# Recognition of gluconate 5-dehydrogenase by a minibinder

The target is gluconate 5-dehydrogenase from Pseudomonadota: MQNTYLPPGLAPFSLLGKRALITGATRGIGQALAIGLAQAGAQVIVAGRQRAALQEVVQQLNNWGEHPEMLLLDVQDPASIETAFATLAGKPLDILINNAGIERLCPSLEVDETLWDSIVGTNLKGAFFCAQAAARLMVKQGSGSIINLCSLTSEVGVRGLPPTARQNQGWRA

The starting binder has 64 residues: MSEELKEQKKALIPILKLAYEKHPEDDTVAEIEIFDGDDDDEDDEDFIDDYAPGYHRTRIRFVN

The two are predicted to dock like this:
Amino acid sequence: MQNTYLPPGLAPFSLLGKRALITGATRGIGQALAIGLAQAGAQVIVAGRQRAALQEVVQQLNNWGEHPEMLLLDVQDPASIETAFATLAGKPLDILINNAGIERLCPSLEVDETLWDSIVGTNLKGAFFCAQAAARLMVKQGSGSIINLCSLTSEVGVRGLPPTARQNQGWRA
Amino acid sequence: MSEELKEQKKALIPILKLAYEKHPEDDTVAEIEIFDGDDDDEDDEDFIDDYAPGYHRTRIRFVN
Repeated sequence: MQNTYLPPGLAPFSLLGKRALITGATRGIGQALAIGLAQAGAQVIVAGRQRAALQEVVQQLNNWGEHPEMLLLDVQDPASIETAFATLAGKPLDILINNAGIERLCPSLEVDETLWDSIVGTNLKGAFFCAQAAARLMVKQGSGSIINLCSLTSEVGVRGLPPTARQNQGWRA
Repeated sequence: MSEELKEQKKALIPILKLAYEKHPEDDTVAEIEIFDGDDDDEDDEDFIDDYAPGYHRTRIRFVN
């Protein structure tokens, strides 16, 4: 398995019996985490806006995951969030990877403050309501983990330097 | 934090770490929020909106 996301030394049953929902799971880091959780034994539920893209990810997860599922979810639509989490009720939800709606702002020389506030506000709102919905399930279970993925740009406002400049120094906490 | 949640966290952190190492183009920070009703045991649901009992927040920043 040349493209494994299972850390060396971590047993492939470390998350056996756990159900994990990943939002924004059809590409990038969200897809990588879906694969890693499945390779560790979790049942993965991949969520996103596009059925065809979700189907491709589920097909890949069938190599490792136990009965992977897909979930249509638009985190910028409160009705979509409510509908999606209603389908999850009645079964345990152990892990949420909250990646969709997390701001992916690529710095643009033309982004003004109004556009910035709109994008950040909408993305944070969607992420909050997904976390809230998951937390409500997890409180009834008495356990659970929510992992929020945040952009450094949204945390510190605007990237002051392009990634090339930072690559010479490595990333810092 | 229950022992089961401790074991779950022990698996999640390395999985996150490896995924970020393989995706150096991502400029994201992971924050882990853990709900453990066994820790705080206050049993009612009216605090779930913001900071549930047993809420434990861990911020993890991955360096590429």

The site combines helices, strands and loops. The binder's helix lies across target Leu10, Leu15, Leu33, Ile95 and Ile147, while its first strand pairs with the target backbone from Gly144 to Cys150. All structures and binding effects here are computed estimates that only experiment could confirm.

Each variant mutates the working design, the best binder so far, and is compared with it.

## Variant 1

Glu4→Asn + Glu33→Ser + Arg61→Ile + Asn64→Leu ranks worse. In the helix, Asn4 reduces a salt bridge with target Lys18 to a hydrogen bond. On the first strand, Ser33 keeps its backbone bond to target Ile146 but loses the packing there. Ile61 gives up target Ala173, and position 64 remains away from the interface. Binder Asp27 also loses its salt bridge to target Arg159, so no single loss can be blamed.

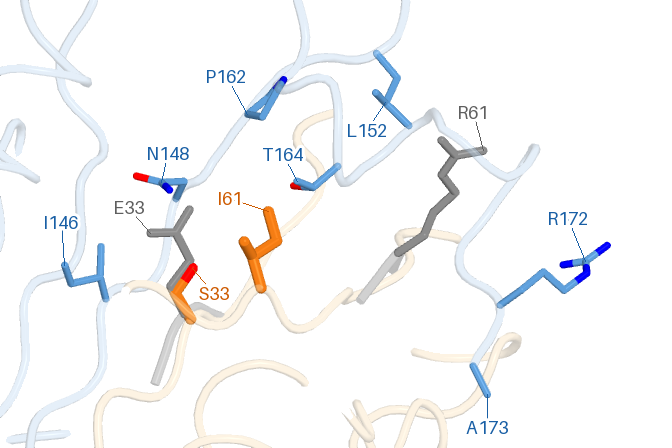
Glu33→Ser and Arg61→Ile near target Ile146, Asn148 and Ala173, with old side chains gray, new ones orange and target residues blue. These views use one predicted model apiece and draw its polar contacts as dashes; a bond that most other predictions lack is treated as absent in the text.

## Variant 2

The calculation disfavors Leu16→Tyr + Leu18→Tyr + Ile32→Trp. Each ring reaches more of the target: Tyr16 adds Ile97 and Leu149, Tyr18 adds Pro8, and Trp32 hydrogen-bonds to Ser145. Yet binder Leu5, Gln8 and Asp27 all lose interactions, suggesting that the extra bulk disturbs the fit elsewhere.

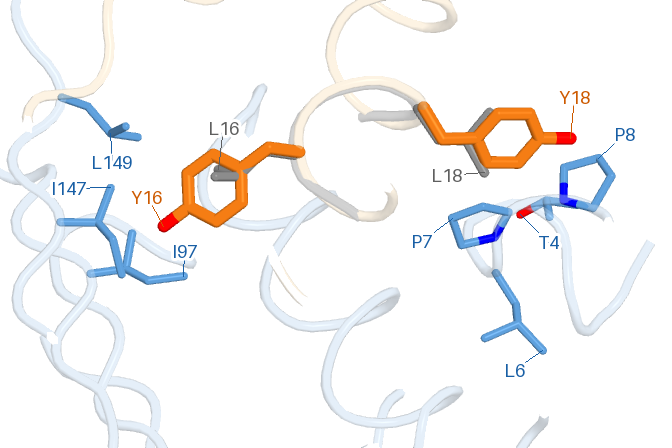
Leu18→Tyr and Leu16→Tyr near target Pro7, Pro8, Ile97 and Leu149.

## Variant 3

Leu12→Lys + Glu33→Asp + Phe35→Ile ranks far worse, and no reliable complex emerges. Binder Leu12 rests against target Ile95 and Ile147, a nonpolar setting likely to resist a charge. Ile35 also removes the ring that covers target Ala135, Met138 and Ile146, while Asp33 shortens a side chain touching that same Ile146.

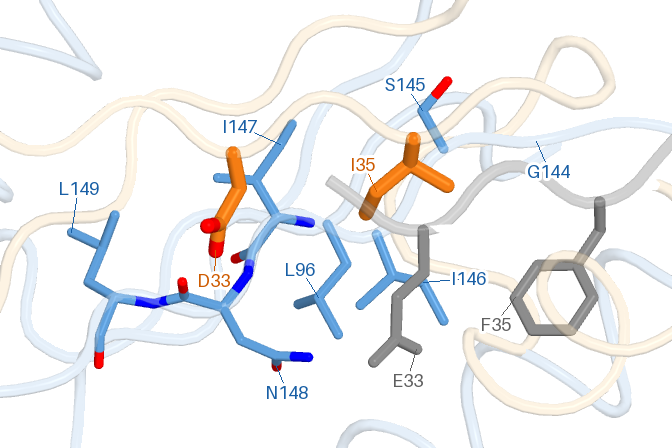
Phe35→Ile and Glu33→Asp laid onto the earlier pose, beside target Gly144, Ile146 and Asn148.

## Variant 4

Val29→Tyr + Gly37→Ala is favored by the calculation and becomes the working design. Tyr29 preserves the strand's backbone bond to target Cys150 and moves its packing from target Leu152 onto that cysteine. In the loop after the strand, Ala37 trades a backbone bond to target Gly142 for close packing. Added nonpolar surface at either end of the strand may explain the gain, which comes despite losing binder Asp27's salt bridge.

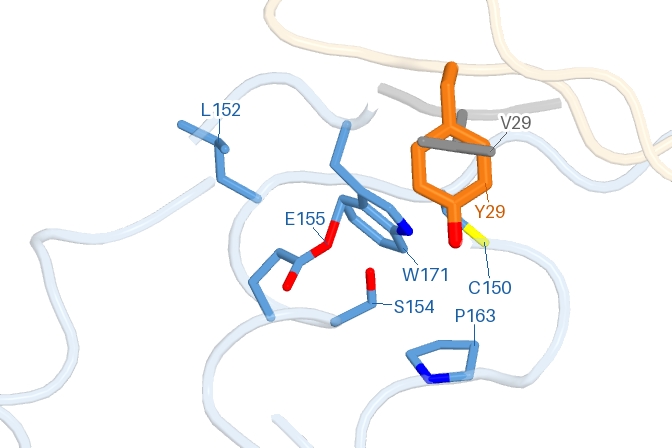
Val29→Tyr among target Cys150, Leu152, Pro163 and Trp171.

## Variant 5

With Leu5→Tyr + Leu16→Trp + Glu31→Arg + Arg59→Lys, the design ranks far worse and its placement becomes uncertain. Binder Leu16 sits against target Leu33 and Ile147, where tryptophan may be too large. Tyr5 adds further bulk near target Ser143, Arg31 reverses a charge opposite target Asn148, and Lys59 alters a contact with target Ala165.

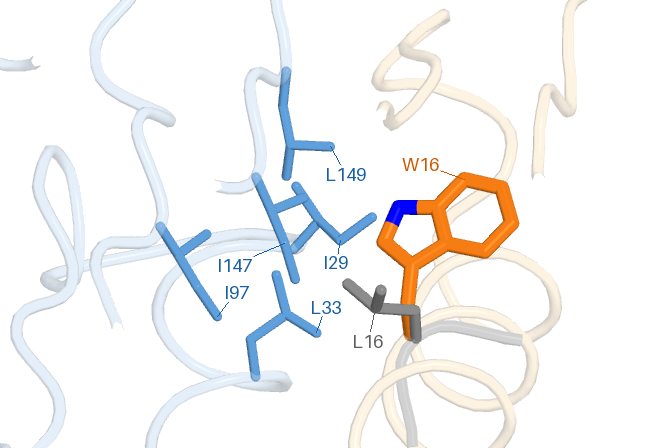
Leu16→Trp near target Leu33, Ile97, Ile147 and Leu149.

## Variant 6

Leu18→Phe + Ala30→Arg + Ile32→Val is disfavored. Phe18 exchanges target Tyr5 and Leu6 for Leu10, Val32 adds target Leu149, and Arg30 only grazes the surface. The binder repositions, forming new backbone bonds along its strand while helix residues Ala11, Pro14 and Lys22 lose contacts. The strand's gain may come at the helix's expense.

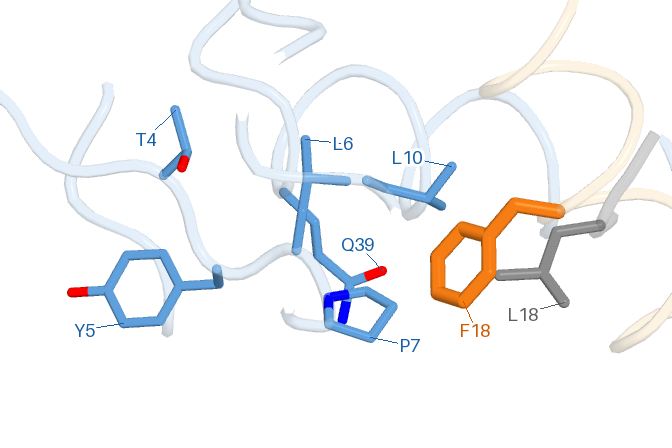
Leu18→Phe beside target Tyr5, Leu6, Pro7 and Leu10.

## Variant 7

The combination Leu12→Glu + Phe35→Ile + Asp40→Ser ranks far worse, leaving the binding mode unresolved. Glu12 would put a charge against nonpolar target Ile95, and Ile35 removes the ring now spanning target Ala135, Met138, Val139 and Ile146. Loop residue Asp40 has no lasting contact to lose. As in variant 3, positions 12 and 35 change together and cannot be judged separately.

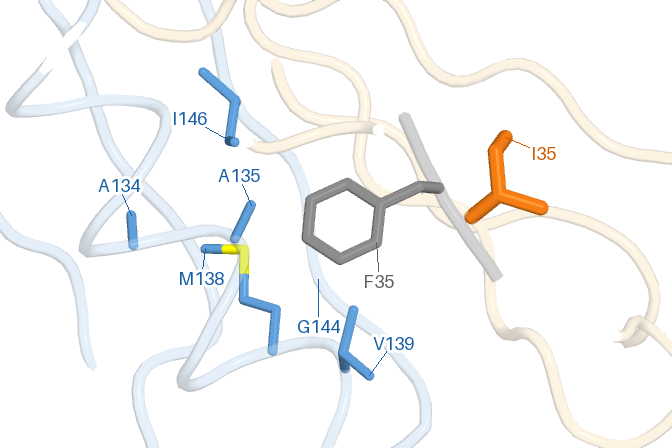
Phe35→Ile laid onto the earlier pose, facing target Ala135, Met138, Val139 and Ile146.

## Variant 8

Gln8→Leu + Asp26→Glu + Tyr29→Trp ranks worse. Each new side chain keeps its packing partner, but hydrogen bonds disappear: position 8 loses those to target Ser145 and the Asp94 backbone, position 26 to the target Ile29 backbone, and position 29 to target Cys150. These bonds plausibly help align the binder, which now sits differently.

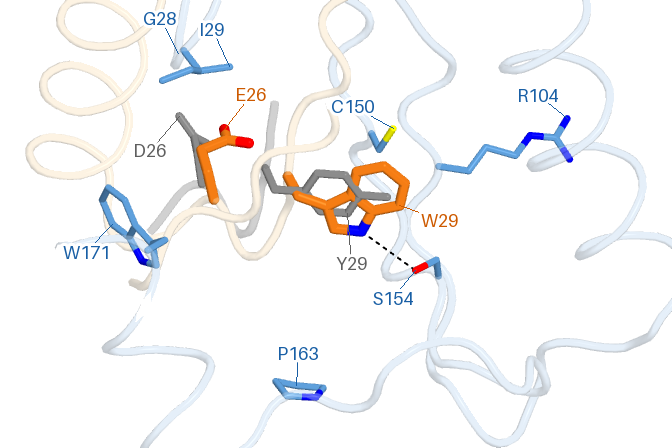
Tyr29→Trp and Asp26→Glu near target Ile29, Cys150 and Trp171.

## Variant 9

The calculation strongly disfavors Gln8→Ala + Leu12→Gln + Arg61→Glu and finds no dependable arrangement. Glu61 might be expected to suit nearby target Arg166 better than arginine does. However, Ala8 cannot make glutamine's side-chain hydrogen bonds, and Gln12 brings a polar amide to target Ile95. Here a substitution at 12 fares badly with Phe35 intact.

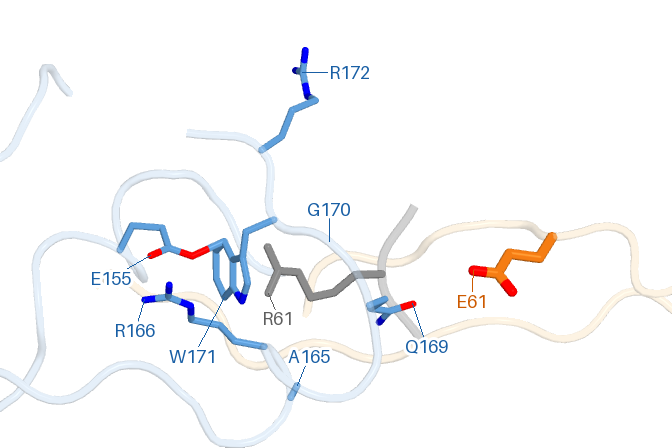
Arg61→Glu laid onto the earlier pose, near target Glu155, Arg166 and Arg172.

## Variant 10

Leu5→Val + Lys22→Asn + Thr28→Tyr ranks below the working design. Both helix mutations shorten side chains: Val5 largely withdraws from target Ser143 and Gly144, and Asn22 loses a hydrogen bond to the target Thr4 backbone. Tyr28 switches from target Arg104 to Ile29 as the binder moves, and binder Asp26 loses its packing there, perhaps displaced by the ring.

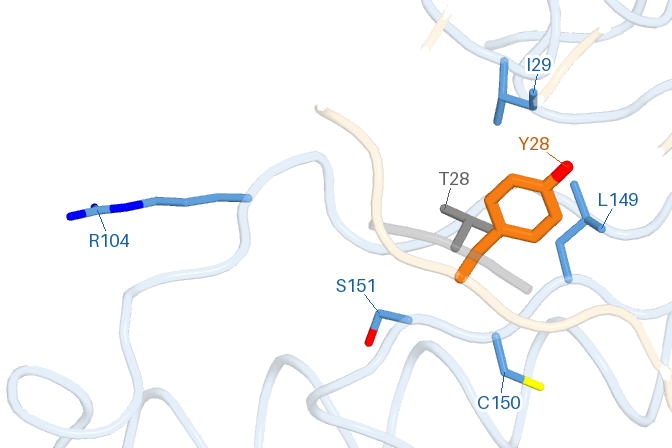
Thr28→Tyr near target Ile29, Arg104 and Cys150.

## Variant 11

Leu18→Lys + Glu45→Lys + Arg61→Pro is disfavored by the calculation. Lys18 abandons target Tyr5, Leu6 and Pro7, Pro61 leaves target Arg166, and loop position 45 stays out of contact. The binder resettles with less helix packing but new hydrogen bonds from its His23 and Asp27. Proline may also distort the binder's second strand, since it lacks a backbone NH.

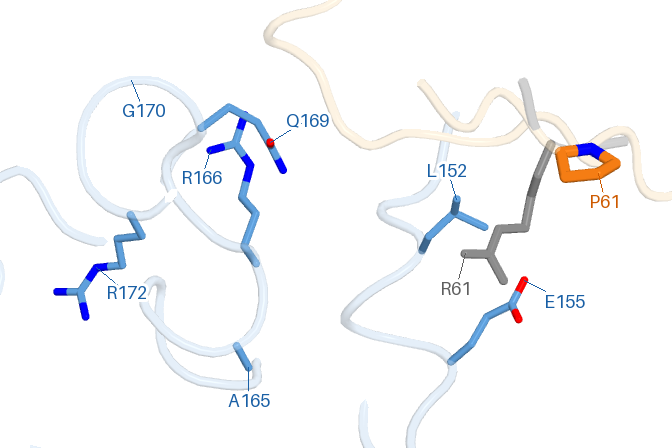
Arg61→Pro near target Glu155, Arg166 and Gln169.

## Variant 12

Ala19→Gln + Ile34→Val ranks far worse, with no credible docking geometry. Binder Ala19 presses its methyl against target Leu33, where a longer, polar side chain probably lacks room. Binder Ile34 only brushes target Gly144 and Ser145, making its conservative replacement the less likely cause.

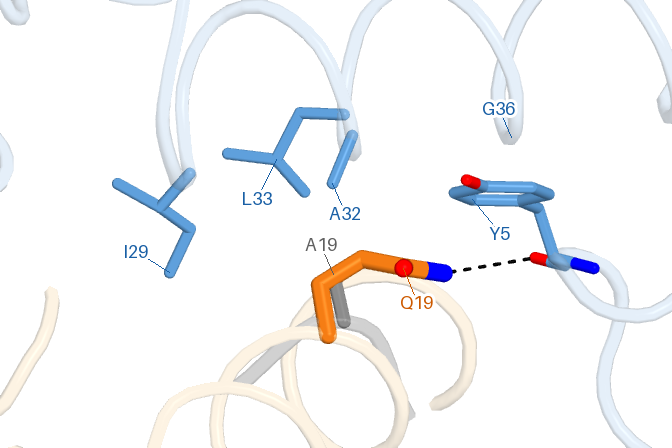
Ala19→Gln facing target Ile29, Ala32, Leu33 and Gly36.

## Variant 13

Pro24→Gly + Asp27→Asn + Tyr51→Asn + Ile60→Val ranks about the same and is not carried forward. Asn27 trades target Arg104 for backbone pairing with Leu152, Asn51 trades target Ala131 for Arg166, and Val60 releases target Gln169. Position 24 remains unengaged. In the altered orientation, binder Arg59 gains a salt bridge to target Glu155 while binder Leu5 and Gln8 lose interactions, so gains and losses appear to cancel.

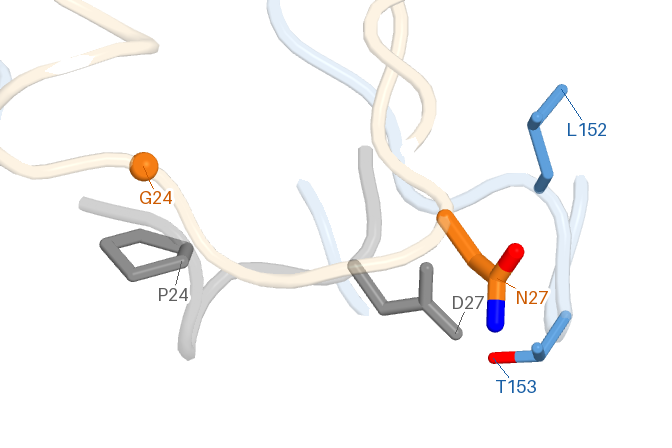
Asp27→Asn and Pro24→Gly near target Leu152 and Thr153, with the old binder laid onto the new pose.

## Variant 14

Gln8→Ala + Leu12→Pro + Leu18→Ile + Arg59→Gln is strongly disfavored, and the model cannot place it reliably. Pro12 probably bends the helix just where it meets target Ile95, while Ala8 again removes hydrogen-bonding groups one turn away. The mutations at 18 and 59, beside target Pro7 and Ala165 respectively, may add to the damage.

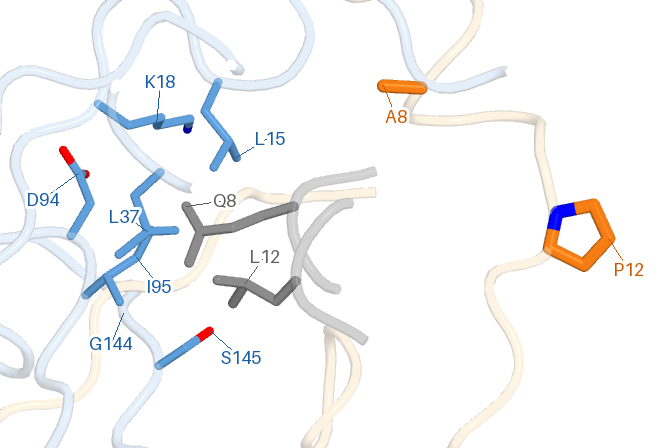
Gln8→Ala and Leu12→Pro laid onto the earlier pose, near target Asp94, Ile95 and Ser145.

## Variant 15

Leu12→Arg + Thr28→Ile + Asp39→Val ranks far worse and yields no convincing complex. Ile28 changes a contact with target Arg104, and Asp39 lies away from the interface. Arg12 is the likeliest cause, since it would bring a charged group against target Ile95, echoing the lysine and glutamate variants.

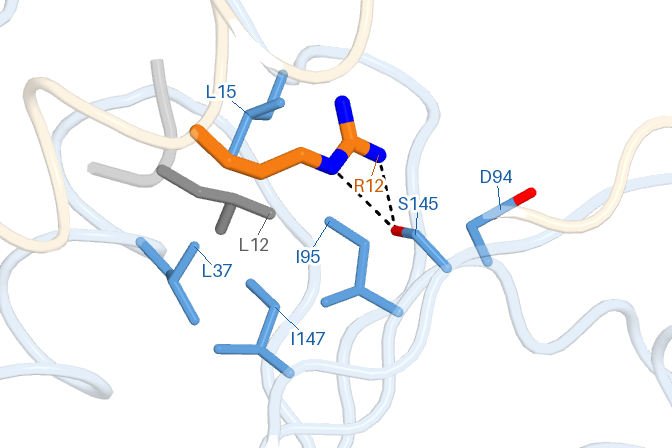
Leu12→Arg among target Leu15, Leu37, Ile95 and Ile147.

## Variant 16

For His23→Leu + Tyr29→Leu + Glu33→Leu + Ile34→Ser, the ranking is far worse and the interface undefined. Binder His23 hydrogen-bonds to target Tyr5 and nestles against target Gly28, Ile29 and Ala32, a double role that leucine cannot fill. The variant also removes the ring beside target Cys150, the side-chain bond from position 33 to target Asn148, and bulk near target Ser145, so the cause remains open.

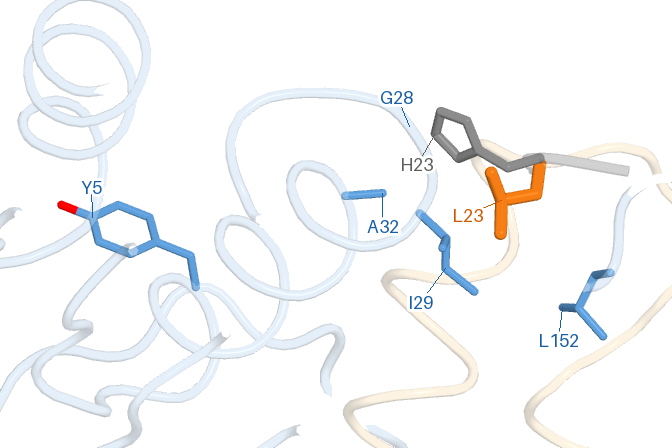
His23→Leu beside target Tyr5, Gly28, Ile29 and Ala32.

## Variant 17

Leu18→Arg + Tyr29→Phe + Ile34→Gln ranks better and becomes the working design. Phe29 keeps the backbone bond to target Cys150 and now touches target Leu152 too. Gln34 turns a glancing contact into a hydrogen bond with target Ser145. The binder adjusts its position, and its Leu12 regains target Ile147 while its Gln8 loses target Asp94 and Ile95.

Arg18 leaves target Tyr5, Leu6 and Pro7, just as Lys18 does in variant 11. That patch therefore seems dispensable, at least alongside these strand mutations.

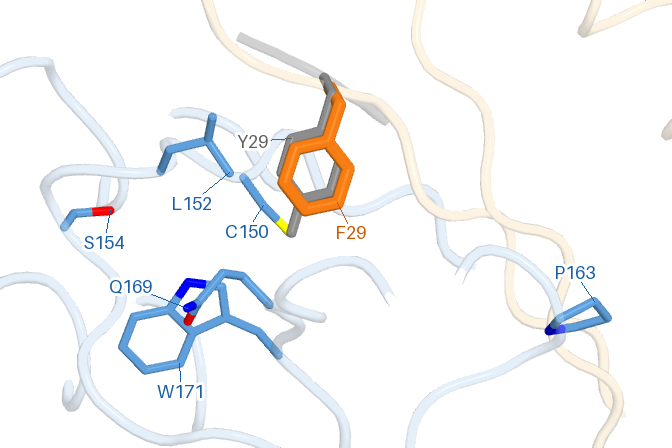
Tyr29→Phe among target Cys150, Leu152, Pro163 and Trp171.

## Variant 18

The calculation favors Lys10→Ala + Asp27→Ile + Glu33→Leu + Phe35→Tyr, and all four mutations are carried forward. Loop residue Asp27 scarcely meets the target, whereas Ile27 settles against target Ile29, Leu149 and Cys150. This new hydrophobic cluster is the most plausible source of the gain.

Leu33 and Tyr35 preserve their predecessors' contacts, including backbone bonds to target Ile146 and Gly144, and Ala10 stays clear of the target. As the binder realigns, its Asp26, Thr28 and Glu31 gain hydrogen bonds.

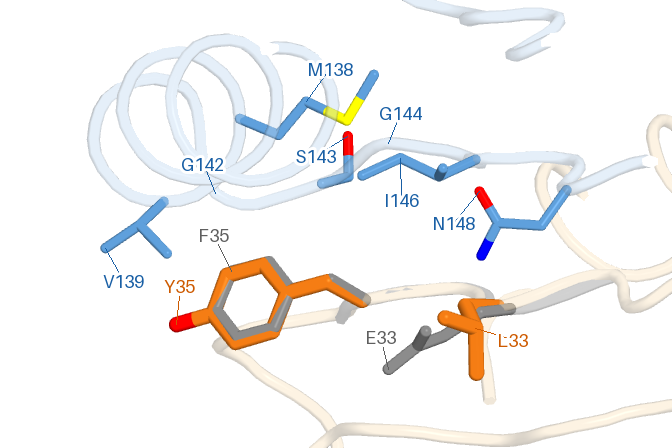
Phe35→Tyr and Glu33→Leu near target Met138, Val139, Gly144 and Ile146.

## Variant 19

Leu5→Asn + Tyr20→Asp + Tyr55→Leu + Arg61→Asp ranks worse. Positions 5, 20 and 55 have only marginal contacts beforehand, near target Ser143, Ile29 and Val139 respectively. Asp61 removes a like-charge approach to target Arg159 but forms no salt bridge. Apart from binder Ile15 losing target Leu10, the contacts offer little explanation.

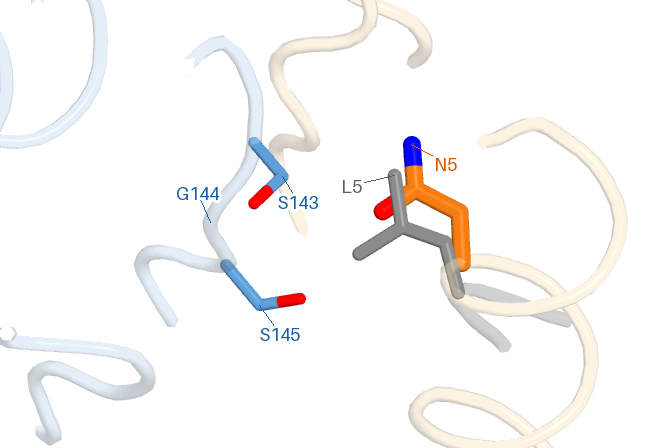
Leu5→Asn beside target Ser143, Gly144 and Ser145.

## The final design

The best design is variant 18, which builds on variants 4 and 17. It ranks far better than the starting binder, and its interface is predicted with confidence.

Its sequence is: MSEELKEQKAALIPILKRAYEKHPEDITFAEILQYDADDDDEDDEDFIDDYAPGYHRTRIRFVN

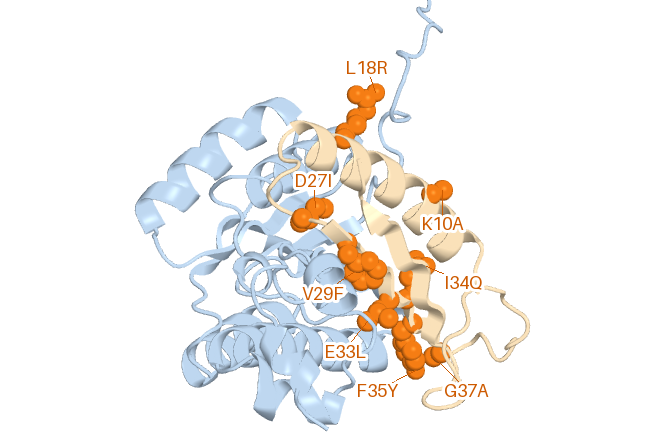
The final complex, with the target pale blue, the binder pale orange and side chains that differ from the start as orange spheres.

## What this target wants from a binder

The predictions favor a helix with a nonpolar face: binder Leu12 against target Ile95 and Ile147, Ile15 against target Leu37, and Leu16 and a small Ala19 against target Leu33. Polar groups flank it, with binder Glu4 pairing with target Lys18, Gln8 with target Ser145, and His23 and Asp26 with the target backbone at Gly28 and Ile29.

They also favor a strand paired with the target from Gly144 to Cys150. The preferred designs carry isoleucine at 27 just before that strand, phenylalanine at 29, glutamine at 34 toward target Ser145, an aromatic ring at 35 over target Met138 and Val139, and alanine at 37.

Every variant with a charged, polar or proline residue at 12 ranks far worse. Larger side chains at 16 and 19, tryptophan at 29, isoleucine at 35, and replacement of Gln8 or His23 also accompany worse rankings. Since no mutation is tested alone, these preferences are inferences from combinations.